# Designing a nanobody against Cro

The target is Cro from Enterobacteriaceae: MMTFTLKDYASQVGQVRAGERLGVTQIAISKAVRSGRNIVVHVTDDGKVSAYESKPFPAKAKKNKSVKSIHSNSGSGV

The starting nanobody, numbered sequentially along its chain: QVQLVESGGGLVQVGGSLRLSCVVSGSIFRINDIGWYRQAPGKRREMVADISFQSTPKYAGSVKGRFTISRDNAKKTSYLQMNNVKPEDTGVYYCRLLGPYDYWGQGTQVTVSS

Predicted starting complex, target first:
Amino acid sequence: MMTFTLKDYASQVGQVRAGERLGVTQIAISKAVRSGRNIVVHVTDDGKVSAYESKPFPAKAKKNKSVKSIHSNSGSGV
Amino acid sequence: QVQLVESGGGLVQVGGSLRLSCVVSGSIFRINDIGWYRQAPGKRREMVADISFQSTPKYAGSVKGRFTISRDNAKKTSYLQMNNVKPEDTGVYYCRLLGPYDYWGQGTQVTVSS
């Protein structure tokens, strides 16, 4: 299994292709990369692509809403 | 730095077969899509086939059923099997690593003689 930051993955395959493989738009990839979100991409040996976002524990800011995650492909780990 | 080297071009008779190879270095090959393109004299470079990182092929209509694209991730190589070649298949064949930067090989000449 290979692991990349979203930034590194998108720089290798392009933001359009990264979006297609993850089930999001190129714009969503661009925004996530520019905002510096802690998103990690997993690529299995059989080519399944998935991503998850990590957040610090404990969180420093008060939140009234549930944490949102990005899972929109056929990869494992949802 | 990424390098792509095509080989296997040459002279082939109409109706014959030829296999092209493209060896890629300096990349994480197995996450990239690979394309094959050709350029005939006086024409624009056109797509012939591509193959996804998951080995899913796509073909131009003019070559479907005659050409087969494949890849070997262990050898960082893509193959284009050309069967039942026609005079219109004559040209320089290029492989391409699909991505944010267009990496191309230097090309290999294929000449179909009648």

All structures and mutation effects described here come from computer predictions rather than measurements.

## CDR3 and the neighboring loops

Q: What would you expect the nanobody mutation P100L to do to binding strength, if anything?

A: It is predicted to weaken it. P100, in CDR3, rests against target V13 and G14, whereas the leucine variant cannot be placed reliably on Cro. Proline's compact, rigid ring may shape the loop to fit this patch.

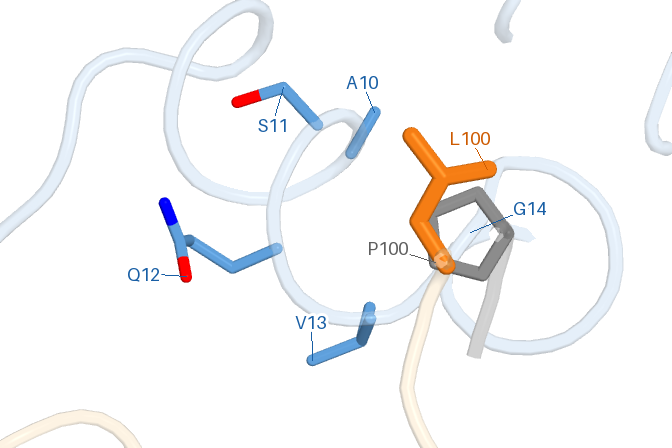
P100L beside target A10, S11, Q12, V13 and G14, with the old side chain gray, the new one orange and target residues blue. Here and below, any dashes link polar atoms that lie close in one sampled model; the text counts only contacts that most of the models share.

Q: Does L98G impair binding to Cro?

A: No, predicted binding stays about level, and the starting design is kept. Either residue at this CDR3 position only grazes target R17, so the side chain seems dispensable. Nearby changes may offset one another: the binder's G99 backbone gains a hydrogen bond to R17, but its R96 comes close to that like charge and its P100 loses contact with target V13 and G14.

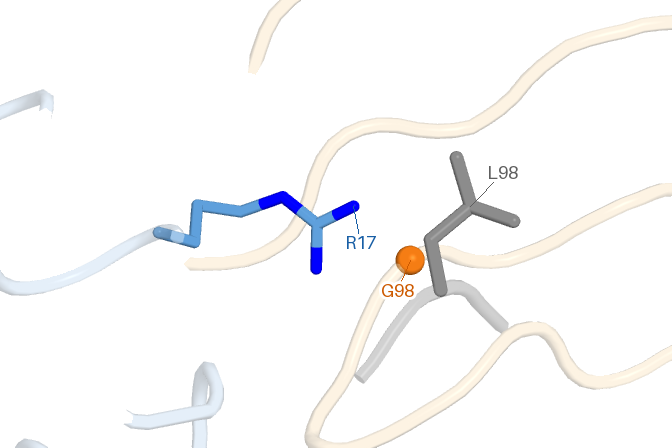
L98G beside target R17.

Q: Does binding survive D33E intact?

A: No, it is predicted to weaken sharply. D33, in CDR1, forms salt bridges with target R17 and R21. Glutamate keeps the negative charge, yet no dependable complex emerges, suggesting that the acid must also have the right reach.

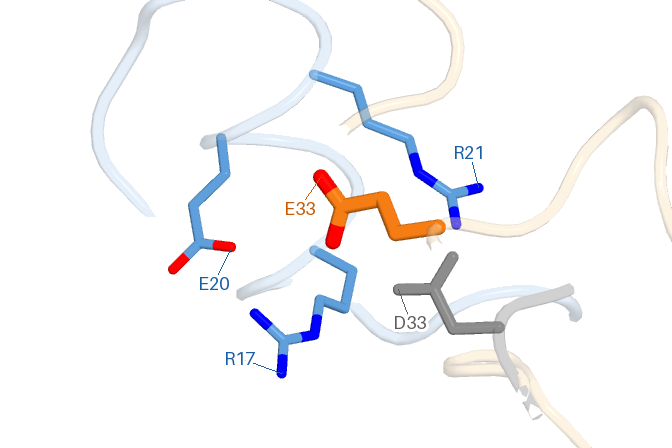
D33E with target R17, E20 and R21.

Q: True or false: F53M strengthens binding.

A: False; modelled binding gets weaker. F53, in CDR2, lies against target R21, G47 and V49, and with methionine the binding arrangement becomes uncertain. A flexible hydrophobic chain is probably a poor substitute for the flat ring.

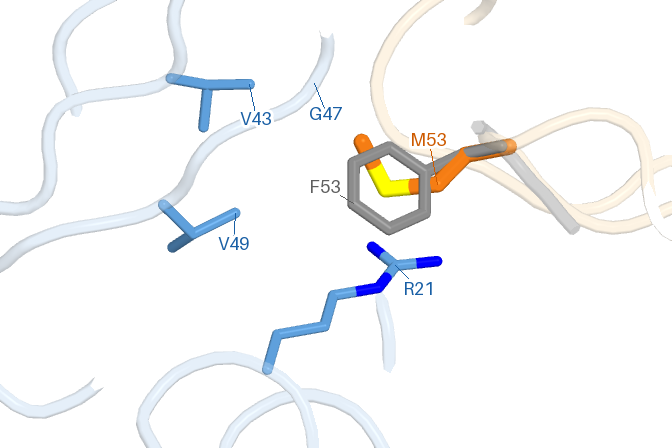
F53M with target R21, V43, G47 and V49.

Q: Tighter or looser binding after I31F?

A: Looser, by prediction. I31, in CDR1, nestles among target F4, Y9, Q12 and V13, while its backbone hydrogen-bonds to target R21. The variant finds no convincing fit, perhaps because the ring is too bulky for this largely hydrophobic site.

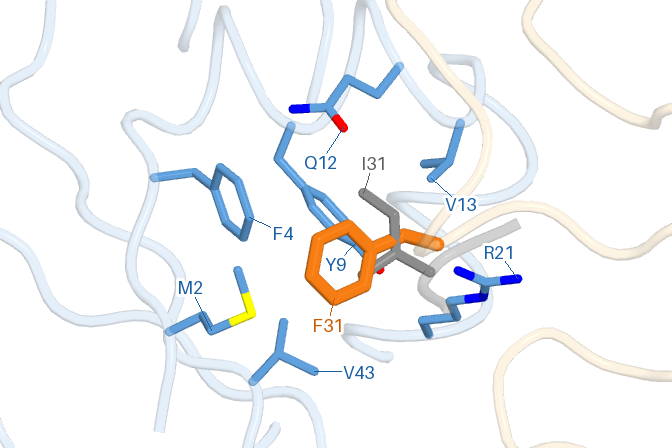
I31F among target M2, F4, Y9, Q12, V13, R21 and V43.

Q: Is the Y101S variant going to bind Cro worse?

A: No, it is predicted to bind better, and it becomes the best design so far. Neither residue at this CDR3 position touches Cro consistently, so the benefit is presumably indirect. The hydrogen bond from binder N32 moves from the backbone of target Q12 to its side chain, and binder Q54 stops resting on target G47. These shifts do not clearly explain the gain.

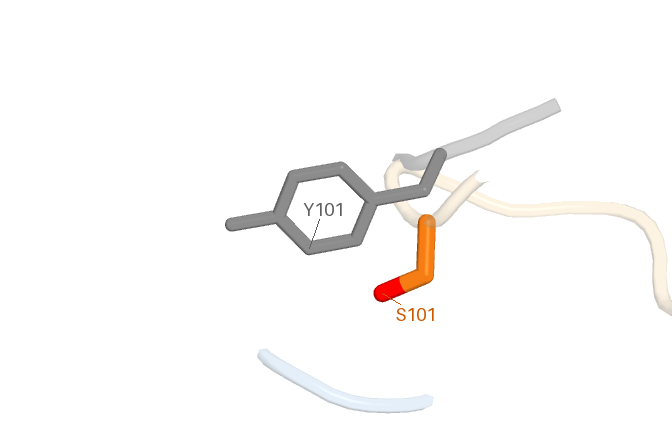
Y101S, with no target residue near enough to draw.

Q: With Y101S in place, what would you expect G99S to do to binding?

A: The prediction is a large loss. G99, in CDR3, brushes target Q12, V13 and R17; serine brushes only Q12. Binder N32 returns to the Q12 backbone and binder I31 loses a contact with target V43. Binder Q54 regains its packing on target G47 and the binder's L98 backbone bonds to R17, apparently without compensating. Adding a side chain may disturb how the loops sit.

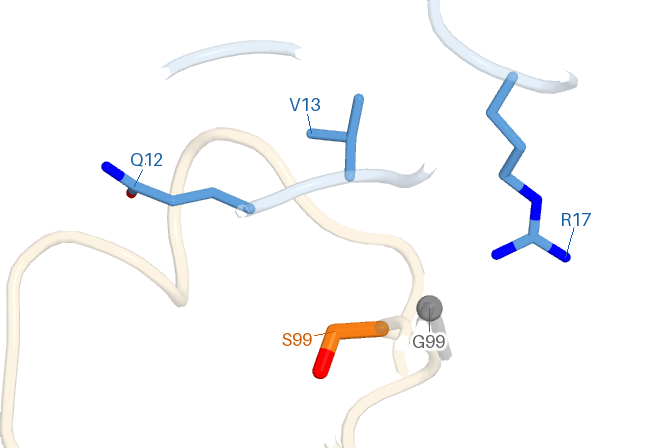
G99S with target Q12, V13 and R17.

## The CDR1 and CDR2 surface

Q: Does D33F impair binding?

A: Yes, predicted binding suffers badly. Phenylalanine cannot form aspartate's salt bridges with target R17 and R21, and the variant has no well-defined position on Cro. The arginines are probably left without a countercharge.

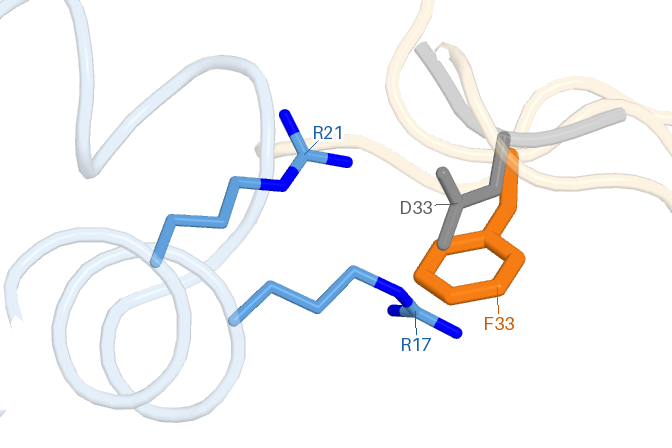
D33F laid onto the earlier design's pose, beside target R17 and R21.

Q: Does binding survive I28Y intact?

A: Yes, it is computed to be about the same, and the mutation is not carried forward. In the best design so far, I28 of CDR1 leans on target Q12, while tyrosine contacts target M2 and F4 instead. This looks like an even trade.

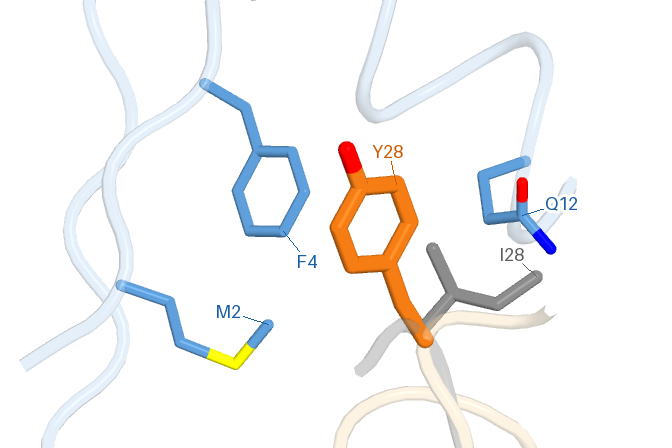
I28Y with target M2, F4 and Q12.

Q: True or false: F53E strengthens binding.

A: False; predicted binding is far weaker. The ring that covers target R21, G47 and V49 is gone, and no trustworthy arrangement results. Despite the nearby arginine, this site seems to need a broad packing surface more than a negative charge.

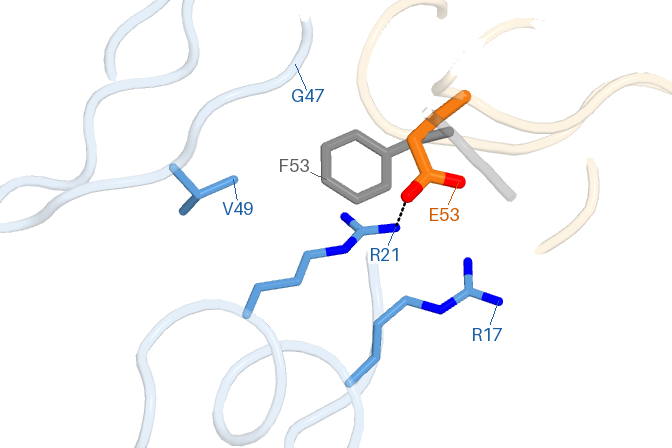
F53E with target R17, R21, G47 and V49.

Q: Tighter or looser binding after F53L?

A: Much looser in the prediction. Leucine is hydrophobic, but the variant cannot be seated reliably without phenylalanine against target R21, G47 and V49. As with methionine, the likely lesson is that shape matters as well as greasiness.

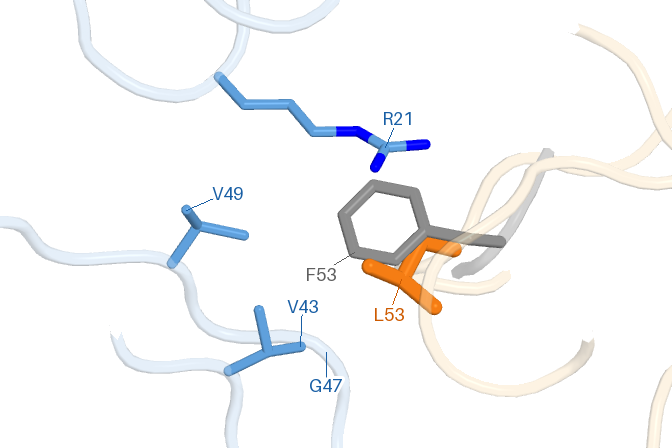
F53L with target R21, V43, G47 and V49.

Q: Is the Q54N variant going to bind Cro worse?

A: No, modelled binding improves, and Q54N joins Y101S in the best design so far. Glutamine at this CDR2 position hydrogen-bonds to the backbone of target G47. Asparagine keeps that bond and also packs against G47, so the shorter amide probably allows a snugger fit.

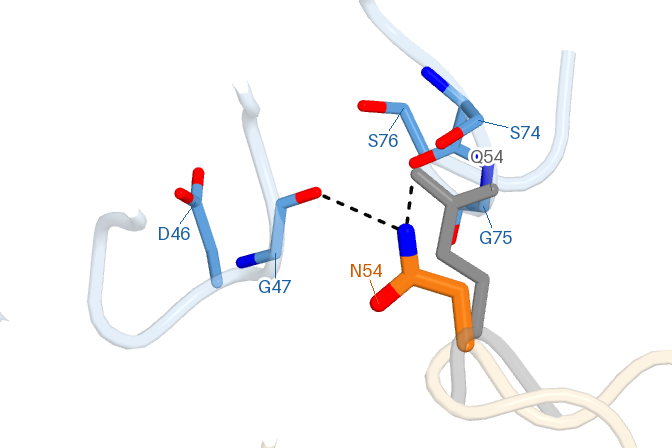
Q54N, with the old binder laid onto the new pose, near target D46, G47, S74, G75 and S76.

Q: What would you expect N54R to do to binding strength, if anything?

A: It is predicted to weaken it greatly. Arginine retains both the hydrogen bond and the packing at target G47, so local contacts do not explain the loss. Farther away, binder I28 gains target F4, binder I31 loses target V43, and binder N32 switches back to the backbone of target Q12. The long, charged side chain may shift the whole nanobody.

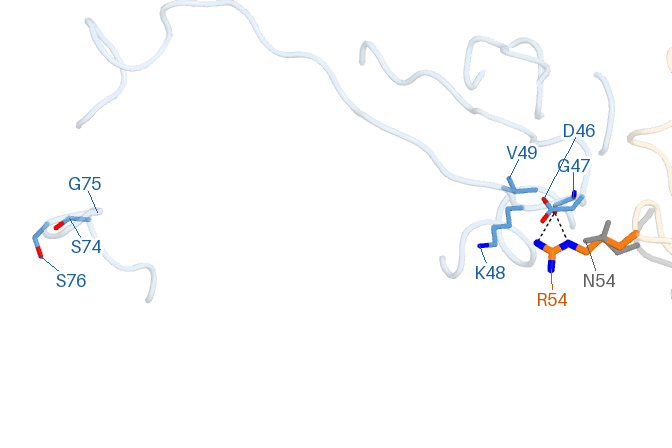
N54R near target D46, G47, K48, V49 and S74 to S76.

Q: Does F53P impair binding?

A: Yes, severely, according to the prediction. Proline removes the aromatic surface facing target R21, G47 and V49, leaving the complex poorly defined. It may also distort the CDR2 backbone.

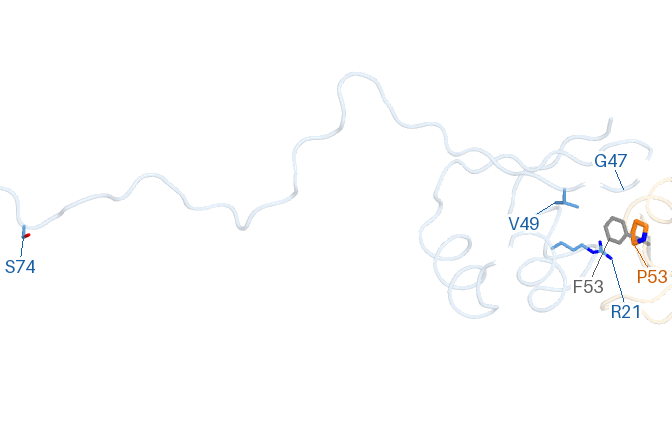
F53P with target R21, G47, V49 and S74.

## Around Cro's Q12, R17 and R21

Q: Does binding survive S27Y intact?

A: No, computed binding weakens. S27, in CDR1, only skims target M2, whereas tyrosine lies against target Q12 and hydrogen-bonds to it. Binder I28 also gains target F4, but binder N32 loses its own bond to Q12. The new contact may displace a more useful one.

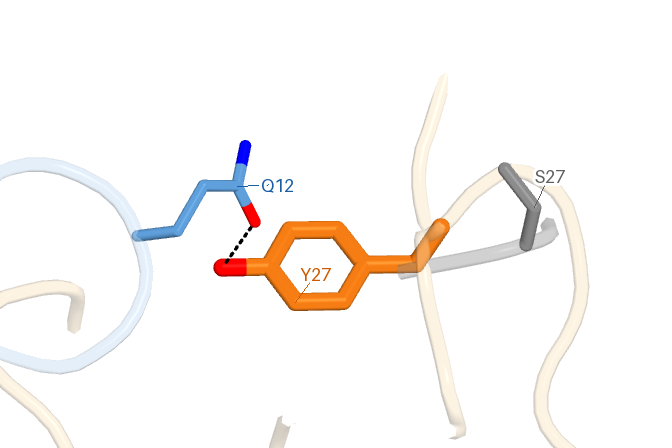
S27Y, with the old binder laid onto the new pose, beside target Q12.

Q: True or false: G99N strengthens binding.

A: False; it is expected to get weaker. Asparagine exchanges glycine's light contacts with target Q12, V13 and R17 for a hydrogen bond to the Q12 backbone. As with serine, the binder's L98 backbone bonds to R17 while its N32 loses the bond to the Q12 side chain. Both variants suggest that this loop needs glycine's small size or flexibility.

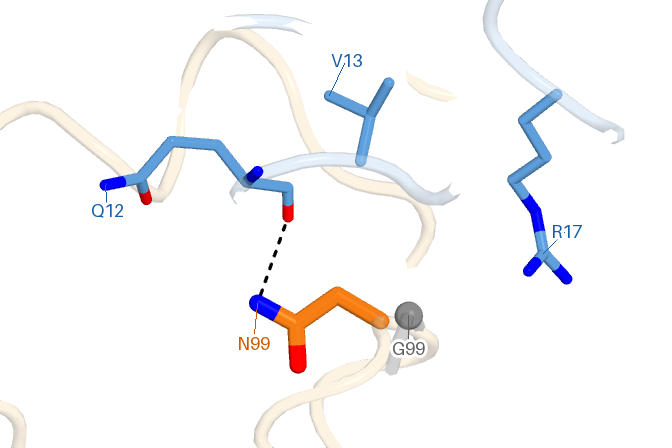
G99N with target Q12, V13 and R17.

Q: Tighter or looser binding after D33W?

A: Far looser, as modelled. Tryptophan eliminates the salt bridges to target R17 and R21, and no credible fit is found. Like glutamate and phenylalanine before it, it points to a site suited to a short acid.

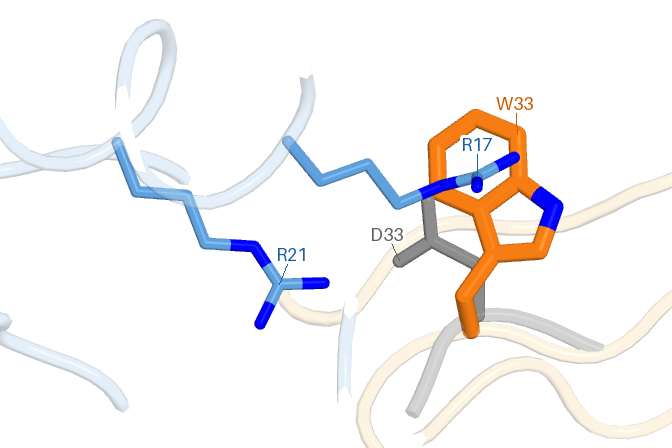
D33W laid onto the earlier design's pose, beside target R17 and R21.

## The whole interface

The best design overall carries Y101S and Q54N: QVQLVESGGGLVQVGGSLRLSCVVSGSIFRINDIGWYRQAPGKRREMVADISFNSTPKYAGSVKGRFTISRDNAKKTSYLQMNNVKPEDTGVYYCRLLGPSDYWGQGTQVTVSS

It is predicted to bind far better than the starting nanobody, with moderate confidence in the modelled interface.

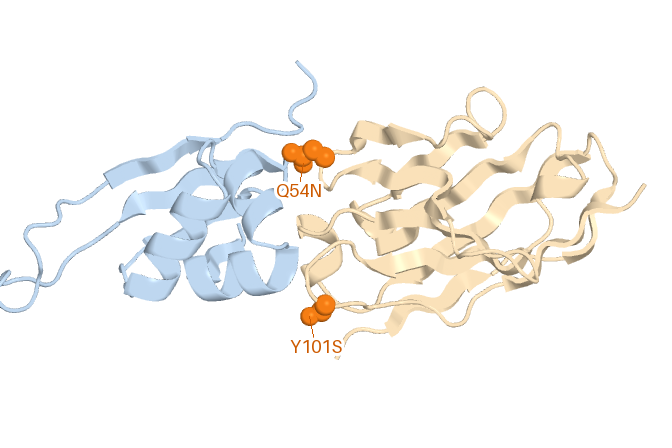
The final complex, with Cro pale blue, the nanobody pale orange and the side chains changed by Y101S and Q54N as orange spheres.

The predictions favor a binder anchored by D33, F53 and I31. Position 33 calls for a short acid facing target R17 and R21, position 53 for an aromatic ring against target R21, G47 and V49, and position 31 for a branched hydrophobic side chain among target M2, F4, Y9, Q12, V13 and V43.

Around these, they favor the short amide N54 at target G47, and a CDR3 with G99, S101 and P100, the proline resting on target V13 and G14. The bond from binder N32 to the side chain of target Q12 tends to accompany better predicted binding, though no variant tests N32 directly. Binder positions 28 and 98 tolerate the mutations tried.

The predictions argue against lengthening or neutralizing the binder's D33, giving up its ring at 53, placing arginine at 54, or adding bulk at 27, 31, 99 or 100, even where that creates a new hydrogen bond.